The target is a LytR/AlgR family response regulator transcription factor from Flavihumibacter, possibly a single domain of it.

Target sequence: MKELVFRTAGKWELVLQEEIQYIESCNKLSKVVTVHREYLLSTPLQVLADHLPPDLFIKVHRSFIVSKLHIRGISKGSVLVADKELPISRLGRSELKQKCRMFV

Starting minibinder: SSFSKEELRNIYDRALEAIKENFDAAALFAAQEASKYGISAIQVVFFLDEVGNKKDLSPEEFAKKFIEFLKEQSKEAKKKKKKKKQ

The two are predicted to dock like this:
């Protein structure tokens, strides 16, 4: 039930951590995908990875951070988050197994 | 409630590190740190908006103001809890 605070286009956005599904790197912007809408941040993905709660958010690929709460499935090279299949690295998969015992 | 000197120094150093990286990192840090003390995200937004309007805010001044913010708002959060409990 904690909000994260993002600054987008001169506005402050309060976003519930539990509503964030994944974050994608897009042309030097970070797209935060939630259950309600998307937010475009000028914050680099690595800055988000370094400052988001590590118990909840896992950087699984150079271009993706996923929320543990919204993982629906895992395959060898991808993770299903909501209805989107996202690529994961071998190291990202290992990190998911370590942090998500019931999924792997 | 009351902060130890060691706790405040740790928070100060982490706030300083975050703002030196960029203001977005500082905002993420501030909201997450303040929540540990019962301070709402909207209260943090008012703080961030106030300090973000200052052109020449040094990283040290940001960290100092954040510490002051935590101490002040932590007292107010506890006051509201006791008032509702009566």
């Amino acid at each position: 039930m904690k909000e994260l605070v993002f600054r987008t286009a001169g506005k402050w956005e309060l976003v519930l951590q539990e509503e964030i599904q994944y974050i994608e790197s897009c042309n030097k912007l970070s797209k935060v995908v939630t259950v309600h809408r998307e937010y475009l941040l000028s914050t680099p993905l690595q800055v988000l990875a370094d400052h988001l709660p590590p118990d909840l958010f896992i950087k699984v690929h150079r271009s993706f951070i996923v929320s543990k709460l919204h993982i629906r499935g895992i395959s060898k090279g991808s993770v299903l988050v909501a209805d989107k299949e996202l690529p994961i690295s071998r190291l990202g998969r290992s990190e998911l197994k370590q942090k998500c015992r019931m999924f792997v | 409630s009351s902060f130890s000197k060691e706790e405040l120094r740790n928070i100060y150093d982490r706030a300083l590190e975050a703002i030196k990286e960029n203001f977005d990192a500082a905002a993420l840090f501030a909201a997450q740190e303040a929540s540990k003390y019962g301070i709402s995200a909207i209260q943090v937004v008012f703080f961030l908006d106030e300090v973000g309007n200052k052109k020449d805010l040094s990283p040290e001044e940001f960290a100092k103001k954040f510490i002051e913010f935590l101490k002040e708002q932590s007292k107010e959060a506890k006051k509201k809890k006791k008032k509702k409990k009566q």

Every structure and binding outcome here comes from computation, not from experiment.

## Mutant 1: N22→H + L28→V

Binder N22, in the loop before helix 2, grazes target V47, while L28, on helix 2, rests against target F6 and H51. Predicted binding for this mutant is weaker than for the starting design. It has no reliable docked position, so neither mutation can be singled out, and both are dropped.

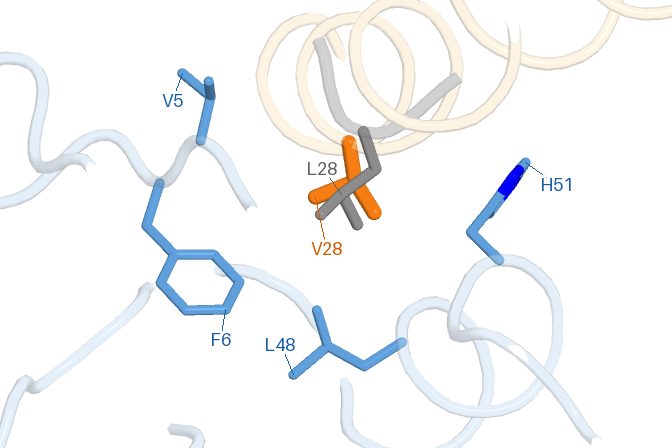
Close-up of L28→V with target V5, F6, L48 and H51, showing the old side chain in gray, the new one in orange and target residues in blue. These views use one predicted model apiece and draw its polar contacts as dashes; the text counts only contacts that most of the models share.

## Mutant 2: L28→V + Q32→V

L28→V returns with a second helix 2 mutation. Binder Q32 lies against target L4 and P53 and hydrogen-bonds to the backbone of H51. With this pair included, the binder is expected to outbind the starting design.

V28 keeps target F6 and H51 and adds L52, while V32 retains only P53. Compact nonpolar side chains may suit this largely hydrophobic patch, though the credit cannot be divided. Both are carried forward, and the first mutant's trouble now seems more likely to involve H22.

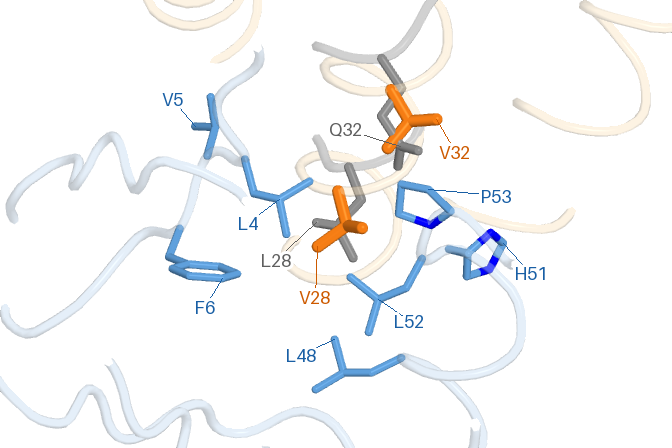
L28→V and Q32→V, with target L4, F6, H51, L52 and P53 among the residues drawn.

## Mutant 3: A41→K

Binder A41, on helix 3, touches target E3 and L14. With lysine here, modelled binding worsens sharply, and the complex has no dependable arrangement. Although E3 offers an opposite charge, there is probably too little room for a long, charged side chain. A41 stays.

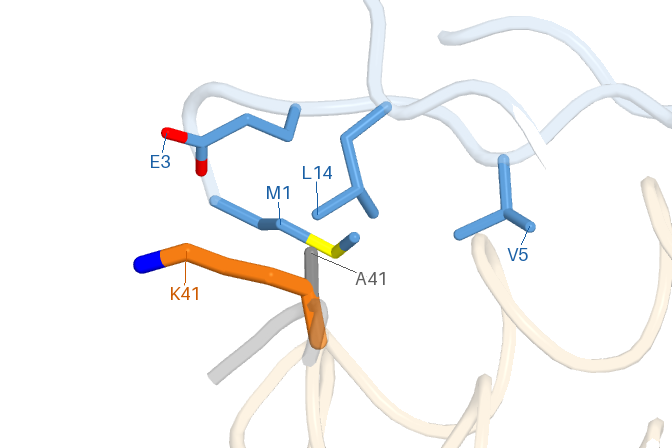
A41→K beside target M1, E3, V5 and L14.

## Mutant 4: D24→N

Binder D24, early in helix 2, hydrogen-bonds to target S42. Bearing asparagine instead, the binder is predicted to bind more strongly than the best design so far.

N24 settles against target F6 and R7 and hydrogen-bonds to the R7 backbone. An amide can donate a hydrogen bond, which a charged carboxylate cannot, and is easier to bury beside an aromatic ring. Either property could explain the gain, and N24 is kept.

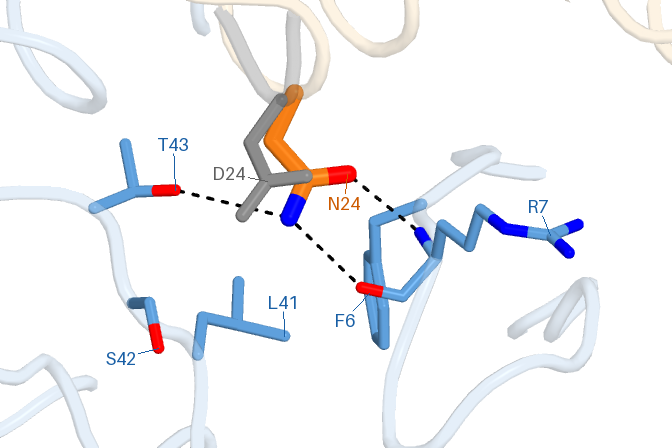
D24→N with target F6, R7, L41, S42 and T43.

## Mutant 5: V28→A

In the best design so far, binder V28 leans on target H51 from helix 2. The predicted result of trimming it to alanine is a major setback, with no convincing bound structure. Alanine likely leaves unfilled a space that valine or leucine can occupy. V28 stays.

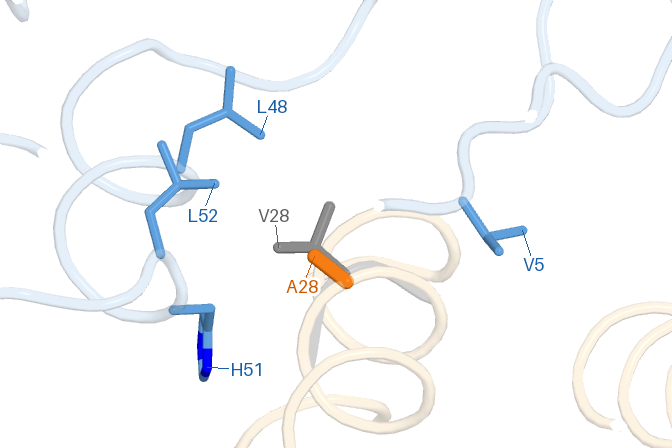
V28→A with target V5, L48, H51 and L52.

## Mutant 6: E21→Q

Binder E21, on helix 1, contacts target V47, and in the starting design it also lay near the like-charged target D50. Computed binding is stronger for the glutamine mutant than for the best design so far.

Q21 keeps V47 and hydrogen-bonds to target D50 and H51. Removing the charge while preserving the shape plausibly replaces repulsion with a favorable polar contact. Q21 is carried forward.

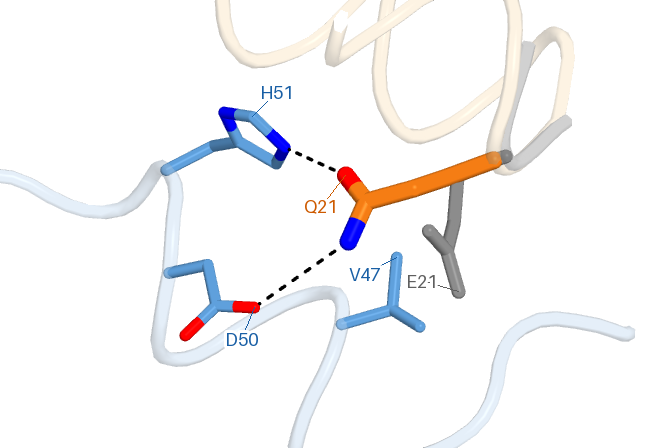
E21→Q beside target V47, D50 and H51.

## Mutant 7: A25→S + D49→H

Binder A25, on helix 2, brushes target V47 and H51. Binder D49, on helix 3, sits against target W12 and hydrogen-bonds to it. With both mutations, the binder is expected to fall far short of the best design so far.

No trustworthy complex emerges. A hydroxyl beside V47 or a disturbed W12 contact could be responsible, but the pair does not separate these possibilities. Neither is kept.

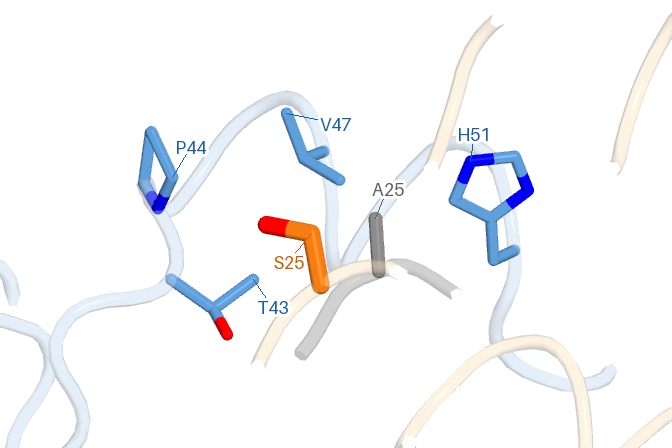
A25→S with target T43, P44, V47 and H51.

## Mutant 8: N22→D

The binder's loop residue N22 only skims target S42, T43, P44 and V47. With aspartate in its place, predicted binding improves. D22 nestles against target T43 and hydrogen-bonds to it, perhaps because a carboxylate is a stronger acceptor than an amide. D22 joins the best design so far.

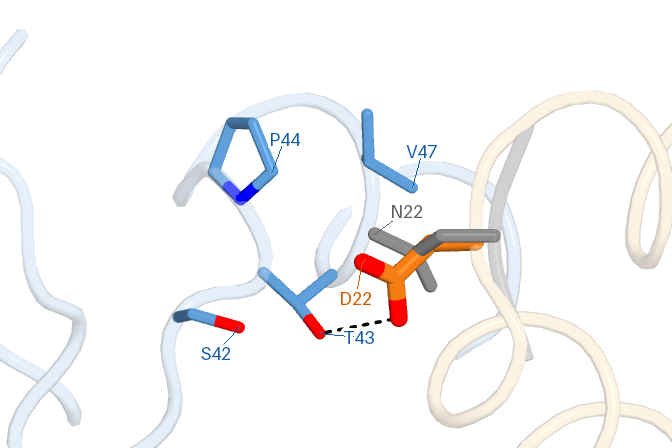
N22→D with target S42, T43, P44 and V47.

## Mutant 9: A27→G

Binder A27, on helix 2, rests its methyl group on target V5. Bearing glycine, the binder is modelled as binding less strongly.

G27 hardly reaches target V5 or W12. Binder N24 trades target F6 for L41 and T43, and binder D49 loses its hold on target W12. Glycine probably costs both nonpolar contact and helix stability, and A27 stays.

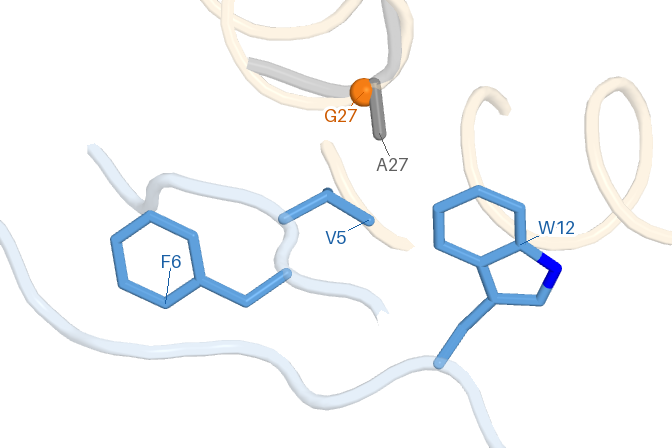
A27→G with target V5, F6 and W12.

## Mutant 10: F29→W + A31→K

Both binder positions lie on helix 2, F29 against target H51 and A31 against target L4 and V5. The prediction for the pair is a large setback.

W29 still meets H51. K31 contacts target E3 and V5 and hydrogen-bonds to the E3 backbone, but gives up L4, while binder A27 loses V5. Extra bulk or a charge against the nonpolar strand may be unwelcome, though the contacts do not explain so large a drop. Both are dropped.

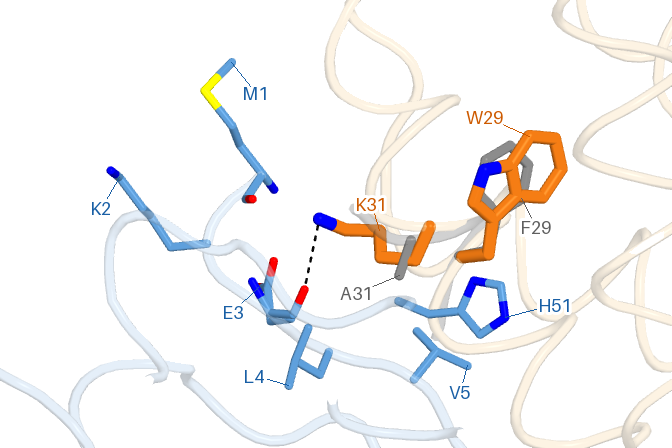
F29→W and A31→K, with target E3, L4, V5 and H51 among the residues drawn.

## Mutant 11: S35→K + L48→R

Binder S35, on helix 2, lightly touches target K2, and binder L48, on helix 3, lies against target W12. Predicted binding is far weaker than for the best design so far, and the mutant's placement is uncertain.

Lysine could be repelled by K2, and arginine replaces a hydrophobic partner of W12 with a charged one. Either might do the damage, and neither is kept.

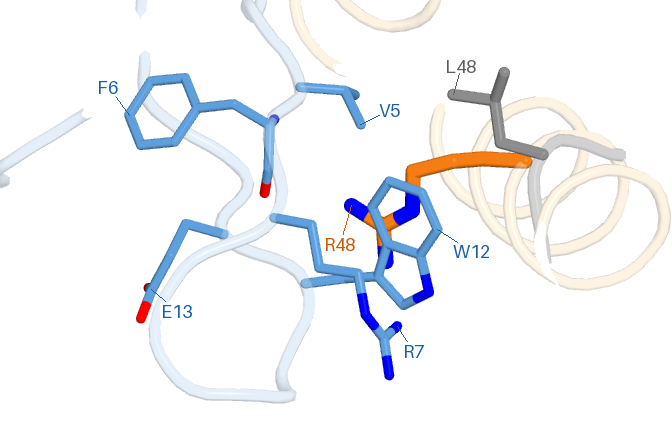
L48→R, with the mutant laid onto the earlier design's pose beside target V5, F6, R7, W12 and E13.

## Mutant 12: D22→S

Binder D22 reaches from the loop to touch and hydrogen-bond with target T43. With serine here, the binder is expected to underperform the best design so far.

S22 makes only glancing contact with T43, and binder N24 no longer rests against target R7. Serine and asparagine both lack the hydrogen bond, suggesting that aspartate's reach and charge matter together. D22 stays.

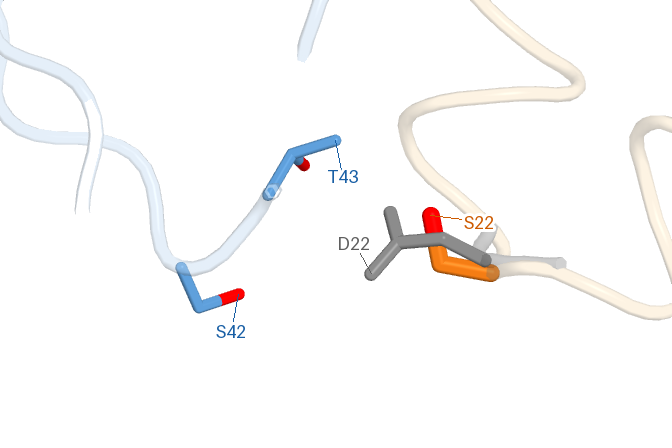
D22→S with target S42 and T43.

## Mutant 13: A27→F

This mutation enlarges binder A27, the helix 2 contact with target V5. Computed binding holds about level.

F27 spreads across target V5, F6, R7 and W12, but binder F23 loses target W12 and binder N24 loses some contact with R7. The ring seems to gain surface at its neighbors' expense. A27 is retained.

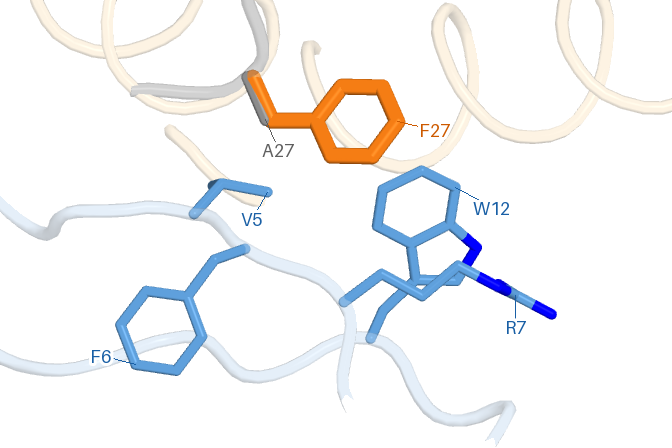
A27→F with target V5, F6, R7 and W12.

## Mutant 14: A18→Q

Binder A18, on helix 1, is only just in contact with target H51. Bearing glutamine, the binder is predicted to bind much less strongly, and it finds no well-defined place on the target. The faint original contact explains little, though a longer side chain might crowd H51 or the binder's own helices. A18 stays.

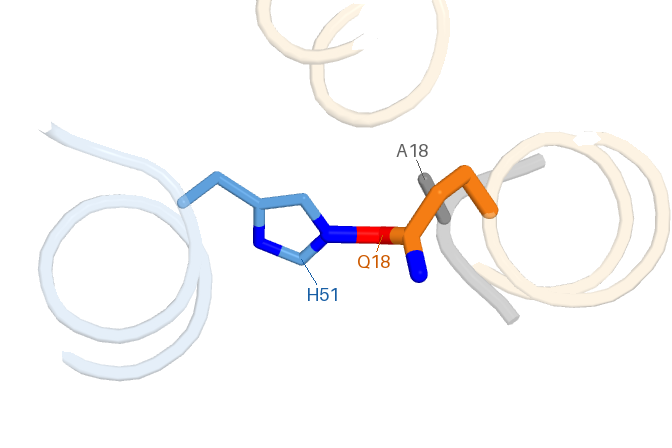
A18→Q beside target H51.

## Mutant 15: N24→W + D49→W

Binder N24, on helix 2, touches target F6 and R7 and hydrogen-bonds to the R7 backbone. Binder D49, on helix 3, touches and hydrogen-bonds to target W12. The modelled outcome is a severe setback, with no credible docking.

Bulky rings probably cannot reproduce these short polar contacts, though the blame cannot be placed on either alone. Both are dropped.

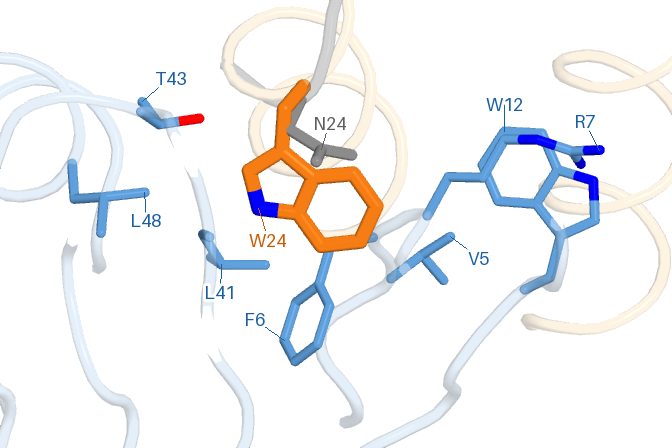
N24→W, with the mutant laid onto the earlier design's pose near target residues including F6, R7, L41 and T43.

## Mutant 16: I42→K + V45→Y

On binder helix 3, I42 touches target L14, and V45 touches target V5, W12 and L14. Predicted binding for this mutant is stronger than for the best design so far.

Both new residues keep those partners. Elsewhere, binder F23 gains target R7, and binder N24 gains target L41 and a hydrogen bond to T43, while a few contacts lapse, including binder D49's hydrogen bond to W12. Tyrosine may cover the hydrophobic strand surface more fully, and lysine's aliphatic stem can stand in for isoleucine. Neither is tested alone, and both are carried forward.

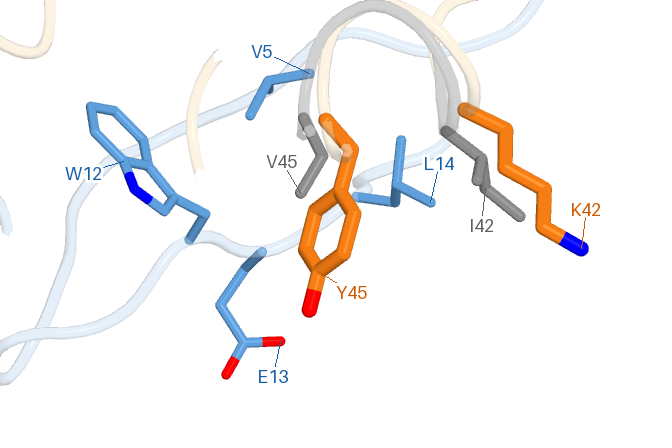
I42→K and V45→Y with target V5, W12, E13 and L14.

## Mutant 17: D13→N + N24→D

Binder D13, on helix 1, has no persistent target contact. Binder N24, on helix 2, touches target F6, R7, L41 and T43, hydrogen-bonding to T43 and the R7 backbone. With this pair, the binder is expected to fall well behind the best design so far.

N13 remains off the interface. D24 forms a salt bridge with target R7 and a hydrogen bond to S42, but loses asparagine's snug fit, and binder D22 lets go of T43. Since D24→N helped on its own, its reversal is the likelier cause, despite the salt bridge. Neither mutation is kept.

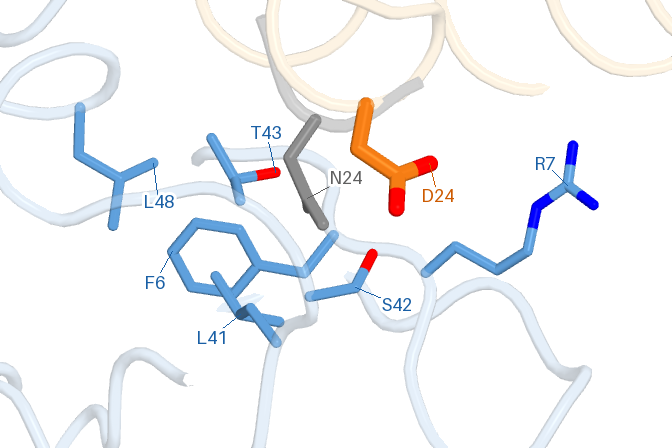
N24→D with target F6, R7, L41, S42, T43 and L48.

## The final design

The best design overall is mutant 16, which carries E21→Q + N22→D + D24→N + L28→V + Q32→V + I42→K + V45→Y. It is predicted to bind far better than the starting design, with a confidently modelled interface.

Final sequence: SSFSKEELRNIYDRALEAIKQDFNAAAVFAAVEASKYGISAKQVYFFLDEVGNKKDLSPEEFAKKFIEFLKEQSKEAKKKKKKKKQ

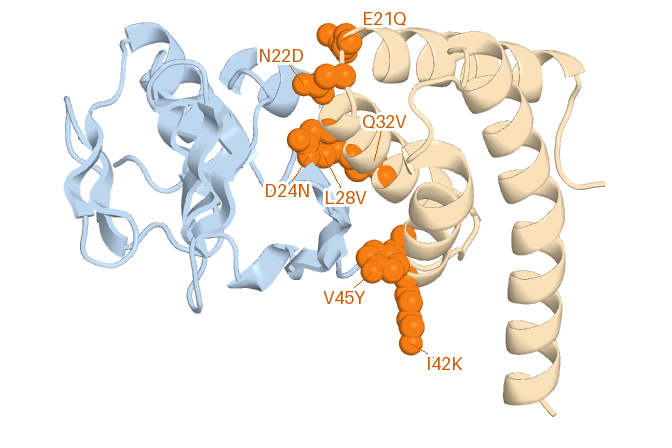
The whole final complex, with the target in pale blue, the binder in pale orange and side chains that differ from the start as orange spheres.

## What the target wants

The predictions favor nonpolar cover for the target's V5, W12 and L14, supplied by binder F23, A27, Y45 and L48, with K42 alongside L14. Across target F6, H51, L52 and P53, they favor the compact valines at binder 28 and 32. The evidence for V32, K42 and Y45 comes only from paired mutations.

The favored polar contacts are specific. Binder 21 does better as neutral glutamine near target D50 and H51, binder 22 as aspartate for target T43, and binder 24 as asparagine for the target's R7 backbone and T43. Binder N53 adds hydrogen bonds to target R7 and W12, though it is never varied.

The predictions argue against long side chains at binder A18 and A41, and against shrinking V28 or A27, while phenylalanine at 27 brings no gain. Paired mutants also counsel caution over positive charges at binder 31, 35 and 48. A nearby opposite charge is not enough to justify a mutation: fit and backbone hydrogen bonding appear to matter more on this target.